# Substitutions in a nanobody against a Bacillales cupin

The starting design is a 116-residue nanobody (VHH) modelled against a cupin type-2 domain-containing protein from Bacillales. All structures and binding effects described here are computed, not measured.

Target sequence: MALSNIQQIIEERVFEIDKIAKFDPNNPQKNYFYETDKTVGAVWCLEPGQEVYLHSHSNVDDIWVCIEGTGTYFPDMENEIQIGKGMVILAKPNQIHGMRNTGEERFLFVGFAAGSLPMDITRY

Starting design: QLQLVESGGGLVQAGGSMRLSCAASGSGDTIWMGWHRQAPGKQRELVAATSYSGAVYDDSVKGRFTISRDNTKNTVYLQMNSLKVEDTAVYYCARIGALLDEVEYWGQGTQVTVSS

This is the structural model for those sequences.
């Protein structure tokens, strides 16, 4: 009984990024690992050359935490910023954001969205 | 798998009202639910979506339609007032993903026909 209860808590509340992460040679991967009324979490997995297209959300903060590897963050249509492990990116409502794995290794970052879910999306 | 069953559609005169219901059953949460519609010859489009605490509406239905939910019954409703002939469509209940344009499960659909 007590062991069963603890195992259920772990399964529902403790997330191991390495076990969630999934890469695909043809397409960037986004793997959601939790969802609530107020926030959602996902792991973005990019092979070299893969990208998250430029977009914005009007109704959430979008937060990216870089876990492994490096990439290029696009805060708008004109600028580029090199990003890697330990860096955190915040996109407030309506702020454009995108990412490309411009390196030679896998790039992994965790995304959180918080606000009035579900997210809308504008693509550029 | 989550299963969604719509009810409440039918024939109504323009200016009238109608309430659609969507009962959810099976495995899976219903955190984000919504209604889409498909008019003859058109693509399926979002009408309204709700979470536990908020709702969004397509501009064409704002002020006329209200989405609501009864979480104890796992049921989502669409109250449609001031109906217009252009509201004629098959209405689909949907479990929406974290993005509004991503639908994870669809219902079978219920026909709404608004006559002038």
């Amino acid at each position: 009984m007590a062991l069963s209860n603890i195992q259920q808590i772990i399964e529902e509340r403790v997330f191991e990024i390495d076990k969630i992460a999934k890469f695909d040679p043809n397409n960037p991967q986004k793997n959601y690992f939790y969802e609530t009324d107020k926030t959602v979490g996902a792991v973005w997995c990019l092979e070299p050359g893969q990208e998250v297209y430029l977009h914005s959300h009007s109704n959430v903060d979008d937060i990216w935490v870089c876990i492994e590897g490096t990439g290029t963050y696009f805060p708008d249509m004109e600028n580029e910023i090199q990003i890697g492990k330990g860096m955190v990116i915040l996109a407030k409502p309506n702020q454009i954001h995108g990412m490309r794995n411009t390196g030679e290794e896998r790039f992994l970052f965790v995304g959180f969205a918080a606000g009035s879910l579900p997210m809308d999306i504008t693509r550029y | 798998q989550l299963q969604l069953v719509e009810s409440g559609g039918g024939l109504v005169q323009a200016g009238g009202s109608m309430r659609l219901s969507c009962a959810a059953s099976g495995s899976g949460d219903t955190i984000w639910m919504g209604w889409h519609r498909q008019a003859p010859g058109k693509q399926r489009e979002l009408v309204a979506a709700t979470s536990y605490s908020g709702a969004v509406y397509d501009d064409s239905v704002k002020g006329r339609f209200t989405i609501s939910r009864d979480n104890t019954k796992n049921t989502v409703y669409l109250q449609m007032n001031s109906l217009k002939v252009e509201d004629t469509a098959v209405y689909y209940c949907a479990r929406i993903g974290a993005l509004l344009d991503e639908v994870e499960y669809w219902g079978q659909g219920t026909q709404v026909t608004v006559s002038s």

Residues are numbered sequentially along each chain, without an antibody numbering scheme. All three of the binder's complementarity-determining regions (CDRs) meet the target. In CDR1, Ile31 rests on target Glu35 and Thr36, while Trp32 lies against target Glu35, Val40, Leu117 and Pro118. In CDR2, Ser51, Ser53 and the backbone of Tyr52 hydrogen-bond to target Asp37.

CDR3 follows the target loop from Pro118 to Ile121, with binder Ala98 and Leu100 pairing their backbones with that of target Met119. Binder Arg95 forms a salt bridge with target Glu35, and the binder's acidic Asp29 and Glu104 lie near the same residue. Each candidate is compared with the baseline, meaning the best design so far.

1. If Val56His is engineered into CDR2, the target is predicted to find the binder a much tighter partner. Neither the branched, nonpolar valine nor the more polar histidine keeps a steady hold on the target, and the only contact change is that binder Ile31 leaves target Glu35. The contacts do not explain the gain. His56 is carried forward in the new baseline.

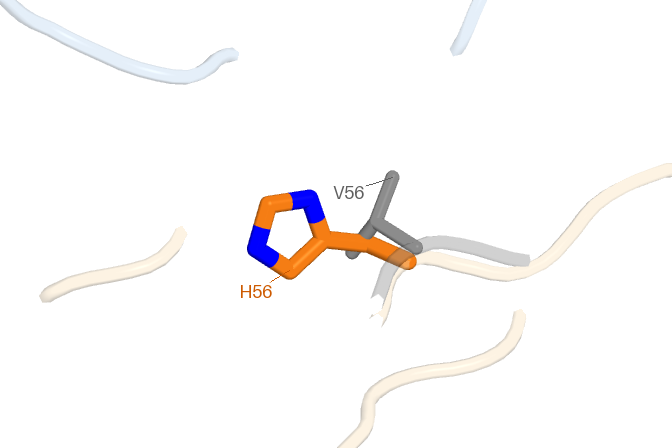
Val56His is shown with no target residue near enough to draw; in the close-ups, the old side chain is gray, the new one orange and any target residues blue. These views use one predicted model apiece and draw its polar contacts as dashes; some don't hold up in repeat predictions, and the text doesn't count them.

2. Against the baseline, Ala98Tyr in CDR3 likely loses heavily on predicted binding. The alanine fits against target Tyr32 and Val40 while its backbone bonds to target Met119. With tyrosine, the binder cannot be placed reliably. A space that suits a methyl group probably cannot take a phenol ring without disturbing the backbone pairing. Ala98 stays.

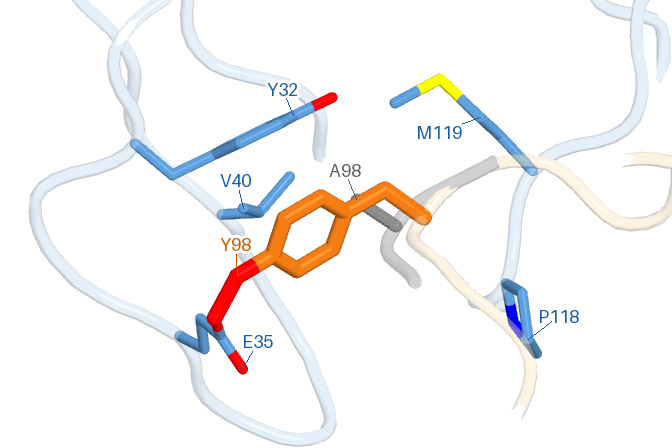
Ala98Tyr is shown with target Tyr32, Glu35, Val40, Pro118 and Met119.

3. Following Ile31Phe in CDR1, computed affinity decreases sharply relative to the baseline. There, the isoleucine sits against target Thr36 and Asp37, whereas the variant has no dependable binding geometry. The longer, rigid ring may fit poorly against this loop, and the baseline keeps Ile31.

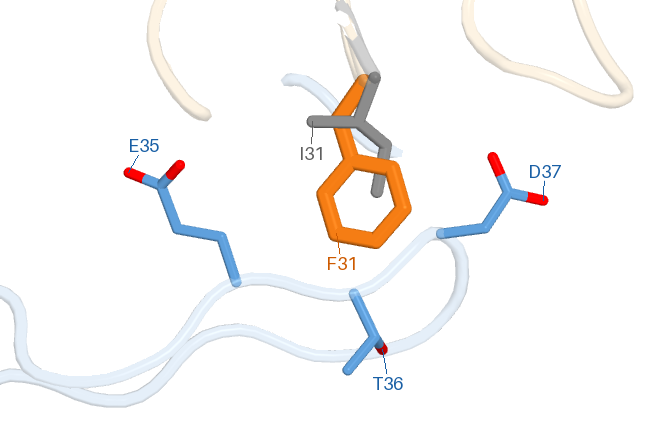
Ile31Phe is overlaid on the baseline pose beside target Glu35, Thr36 and Asp37.

4. In simulations of the complex, the Asp101Ser variant is predicted to bind far less favorably than the baseline. This CDR3 aspartate forms a salt bridge with target Arg123, while the short, neutral serine makes no lasting contact. Loss of the charge pair is the likely cause, and Asp101 is retained.

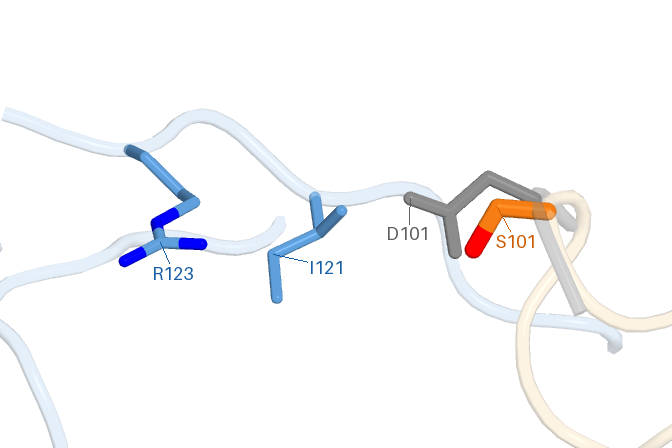
Asp101Ser is shown with target Ile121 and Arg123.

5. Incorporating Ser51Arg is expected to reduce affinity greatly. The CDR2 serine hydrogen-bonds to target Asp37. Although an arginine could in principle pair with that carboxylate, the variant's position on the target becomes uncertain. Its bulk probably outweighs any benefit from its charge, so the substitution is dropped.

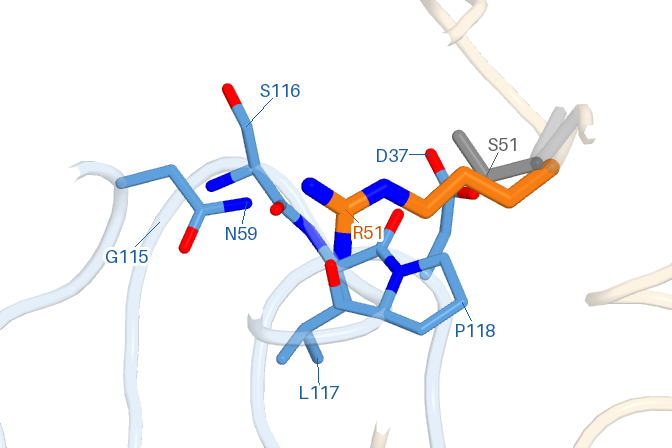
Ser51Arg is overlaid on the baseline pose among target Asp37, Asn59, Gly115, Ser116, Leu117 and Pro118.

6. Once Ser51Asp is in the sequence, predicted affinity is much lower. The hydroxyl that bonds to target Asp37 gives way to a carboxylate that would tend to repel it, and again no reliable complex emerges. Since both charges fare badly, the position seems to suit a small, neutral side chain. Ser51 remains.

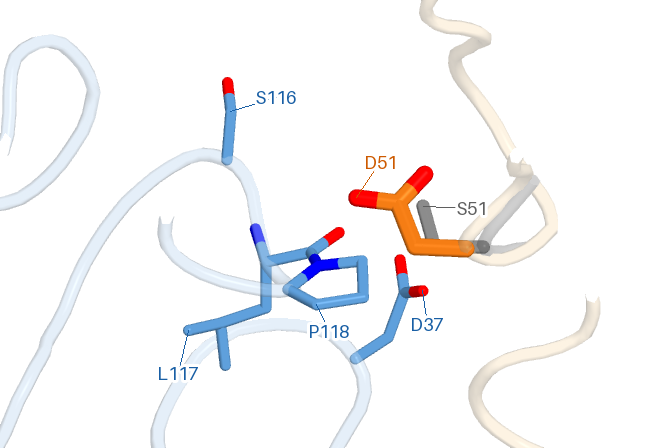
Ser51Asp is overlaid on the baseline pose with target Asp37, Ser116, Leu117 and Pro118.

7. If Glu104Arg is engineered into CDR3, the target is expected to find the binder a tighter partner. The glutamate puts a negative charge near target Glu35, and arginine replaces that arrangement with a salt bridge. Elsewhere, binder Glu102 gains a hydrogen bond to target Tyr32, while binder Ser51 loses its bond to target Asp37. Turning repulsion into attraction is the simplest explanation for the gain. Arg104 joins His56 in the baseline.

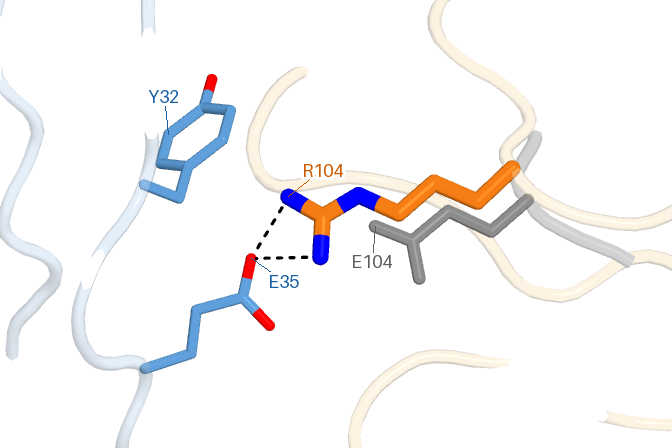
Glu104Arg is shown with target Tyr32 and Glu35.

8. Against the baseline, Gly54Ser in CDR2 likely ties on predicted binding. The glycine has no persistent contact, and the serine only grazes target Ser116 and Leu117. Binder Ser51 also recovers its hydrogen bond to target Asp37, without evident net benefit. There appears to be room for a small side chain here, but the baseline keeps Gly54.

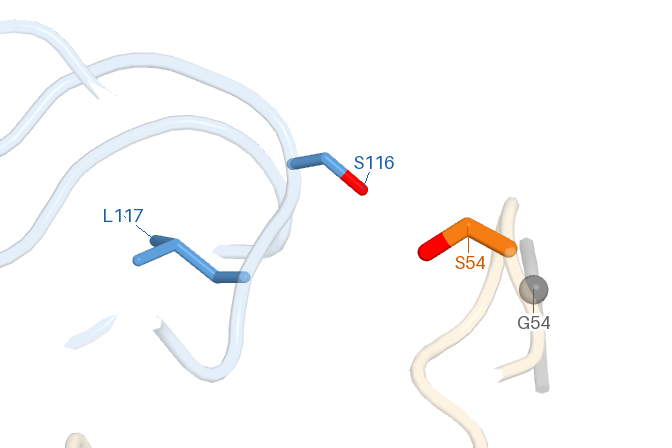
Gly54Ser is shown with target Ser116 and Leu117.

9. Following Asp101Glu, computed affinity is maintained at about the baseline level. Glutamate is longer by a methylene group yet preserves the salt bridge to target Arg123, although binder Glu102 loses its hydrogen bond to target Tyr32. Taken with the serine variant, this suggests that negative charge matters more here than exact reach. Asp101 stays.

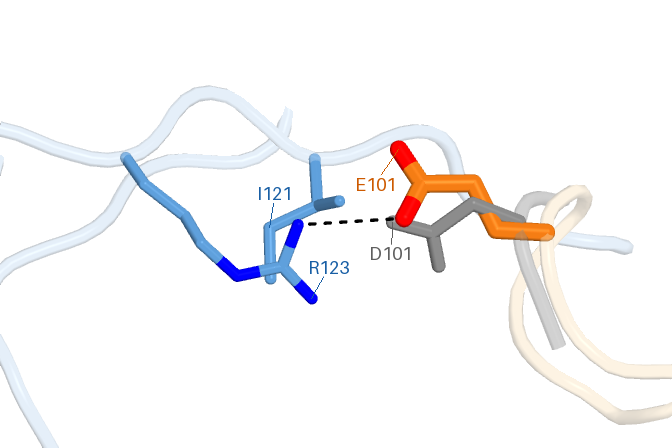
Asp101Glu is shown with target Ile121 and Arg123.

10. In simulations of the complex, the Trp32Ile variant is predicted to bind less favorably than the baseline. The broad indole in CDR1 spans target Glu35, Val40, Leu117 and Pro118, of which isoleucine reaches only Pro118. New hydrogen bonds link binder Ser51 to the backbone of target Leu117, and the backbone of binder Ala98 to target Glu35. They apparently do not make up for the lost packing, and the substitution is set aside.

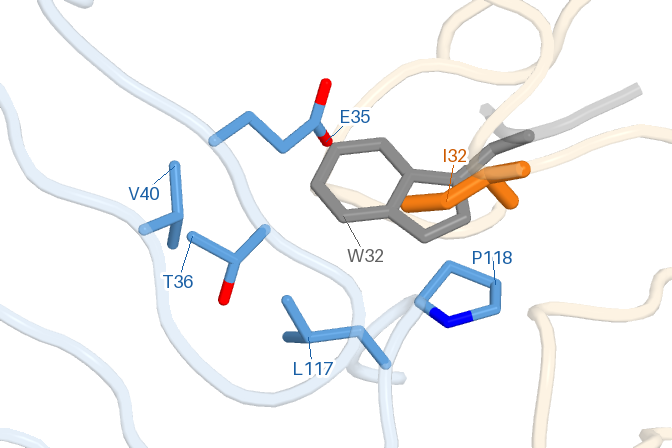
Trp32Ile is shown with target Glu35, Thr36, Val40, Leu117 and Pro118.

11. Incorporating Trp32Lys is predicted to reduce affinity severely. Lysine still lies against target Glu35 and Pro118 and adds a salt bridge to the glutamate, but it gives up target Val40 and Leu117. Binder Leu100 also loses its packing against target Met119. A flexible, charged chain seems a poor replacement for an aromatic ring on this partly nonpolar surface, even when its charge finds a partner. The baseline is unchanged.

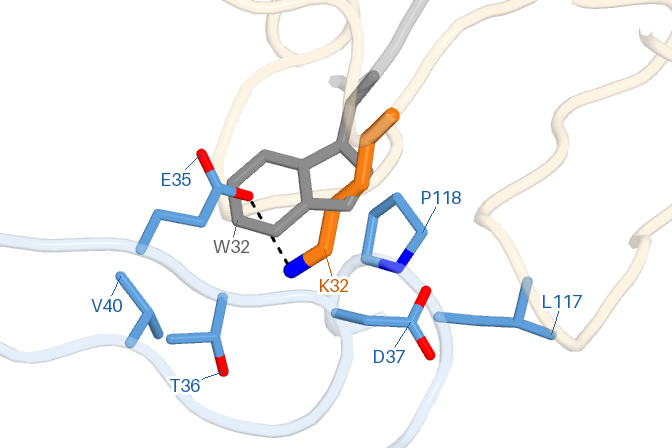
Trp32Lys is shown with target Glu35, Thr36, Asp37, Val40, Leu117 and Pro118.

12. Once Arg104Lys is in the sequence, modelled affinity is essentially unchanged. Lysine preserves the salt bridge to target Glu35, while binder Trp32 slips away from target Val40 at no apparent cost. Either positive side chain seems to serve at this position, and Arg104 is kept.

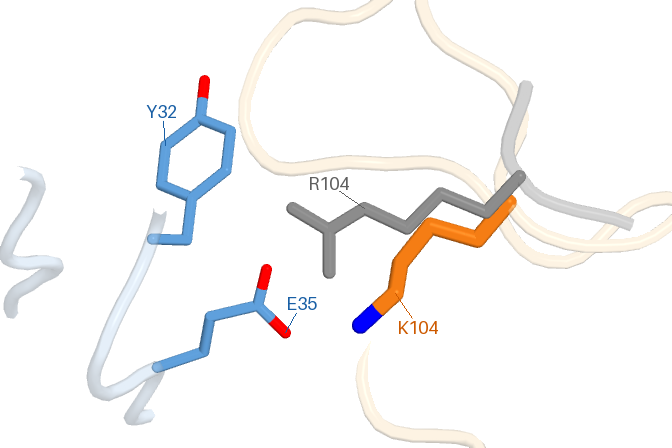
Arg104Lys is shown with target Tyr32 and Glu35.

13. If Arg95Lys is engineered into CDR3, the target is predicted to find the binder a looser partner. The arginine forms a salt bridge with target Glu35, but lysine holds no stable contact despite its equal charge. Unlike binder position 104, this site probably needs the longer reach or the hydrogen-bonding geometry of arginine's guanidinium group. Arg95 remains.

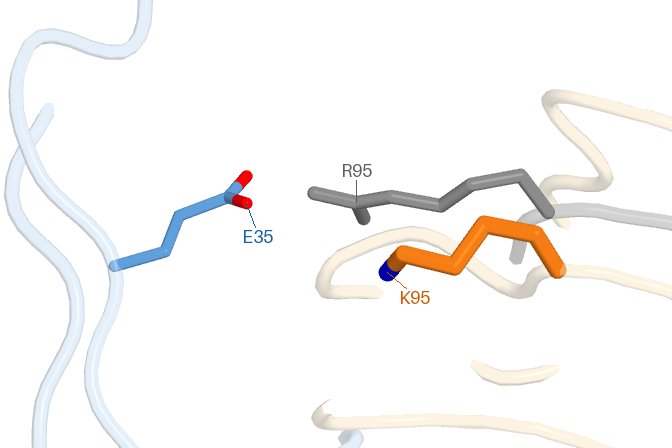
Arg95Lys is shown with target Glu35.

14. Against the baseline, Leu100Pro in CDR3 likely loses by a wide margin on predicted binding. Leucine nestles against target Pro118, Met119 and Asp120 and shares a backbone hydrogen bond with Met119, whereas proline merely brushes that methionine. Binder Ile96 also comes away from target Pro118. Proline lacks an amide hydrogen and constrains the chain, so it plausibly disrupts pairing and packing together. Binder Ser51 gains a hydrogen bond to target Asp37 and binder Glu102 a salt bridge to target Lys30, but these do not compensate. Leu100 stays.

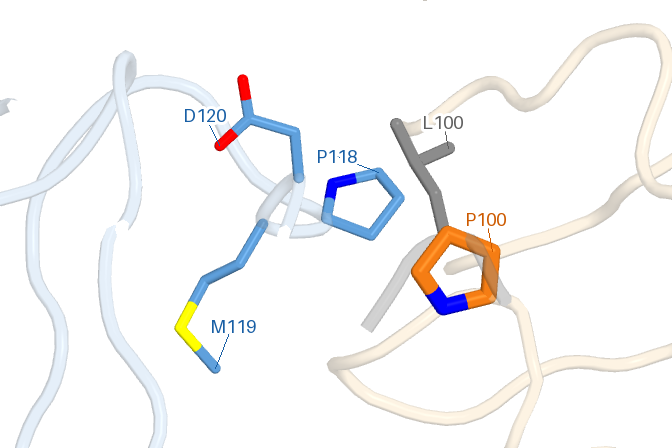
Leu100Pro is shown with target Pro118, Met119 and Asp120.

15. Following Trp32Tyr, computed affinity increases over the baseline. The binder's new tyrosine gives up target Val40 but still covers target Glu35, Leu117 and Pro118, and it adds a hydrogen bond to the backbone of target Thr36. Nearby, binder Ile31 settles against target Asp37, and binder Ser51 bonds to both that aspartate and the backbone of target Leu117. The phenol probably preserves the useful aromatic packing while supplying a well-placed hydroxyl. The substitution enters the baseline.

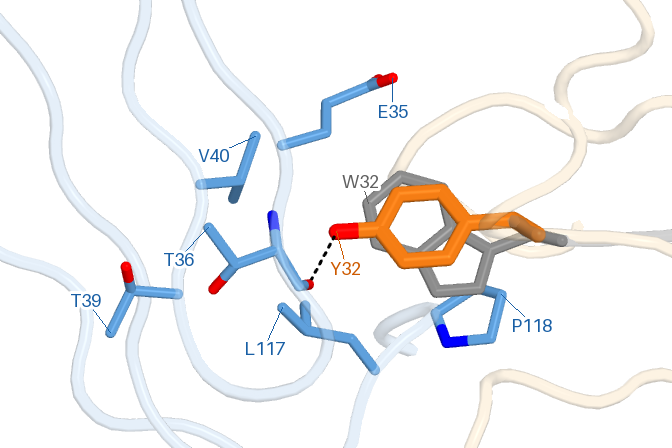
Trp32Tyr is shown with target Glu35, Thr36, Thr39, Val40, Leu117 and Pro118.

16. In simulations of the complex, the Arg104Glu variant is predicted to bind far less favorably than the baseline. Restoring the starting residue removes a salt-bridge partner of target Glu35, and the binder can no longer be positioned with confidence. Renewed repulsion is a reasonable inference, although it does not explain why earlier designs with Glu104 hold a defined pose. Arg104 is retained.

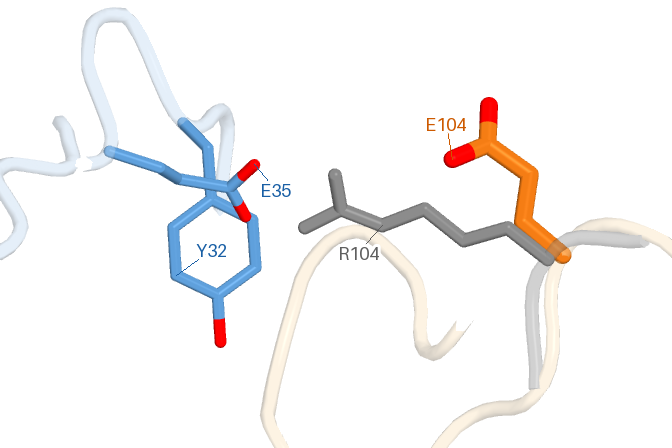
Arg104Glu is overlaid on the baseline pose beside target Tyr32 and Glu35.

The best design overall is candidate 15, which combines Trp32Tyr, Val56His and Glu104Arg. Its interface is modelled with confidence, and it is predicted to bind far better than the starting design.

Final design: QLQLVESGGGLVQAGGSMRLSCAASGSGDTIYMGWHRQAPGKQRELVAATSYSGAHYDDSVKGRFTISRDNTKNTVYLQMNSLKVEDTAVYYCARIGALLDEVRYWGQGTQVTVSS

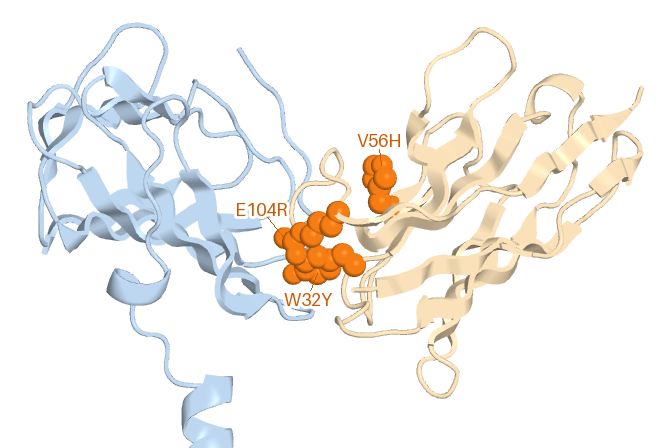
The final complex is shown with the target in pale blue, the binder in pale orange and the side chains that differ from the start as orange spheres.

The predictions favor a binder that complements this target's charges. Target Glu35 is best met by arginine at binder position 95 and by arginine or lysine at 104, while target Arg123 calls for aspartate or glutamate at binder position 101. Binder Asp29 still lies near target Glu35, but no candidate tests it. Histidine is preferred to valine at binder position 56, for reasons the contacts do not reveal.

For shape, the predictions favor an aromatic ring at binder position 32, with tyrosine ahead of tryptophan, to cover target Leu117 and Pro118. They also favor keeping the binder's Ile31 and small, neutral Ser51 beside target Asp37, and its Ala98 and Leu100 paired with the backbone of target Met119. The changes to avoid in the binder are added bulk at 31 or 98, a charged residue at 51, a nonaromatic one at 32, lysine at 95, proline at 100, loss of the acid at 101 and an acid at 104.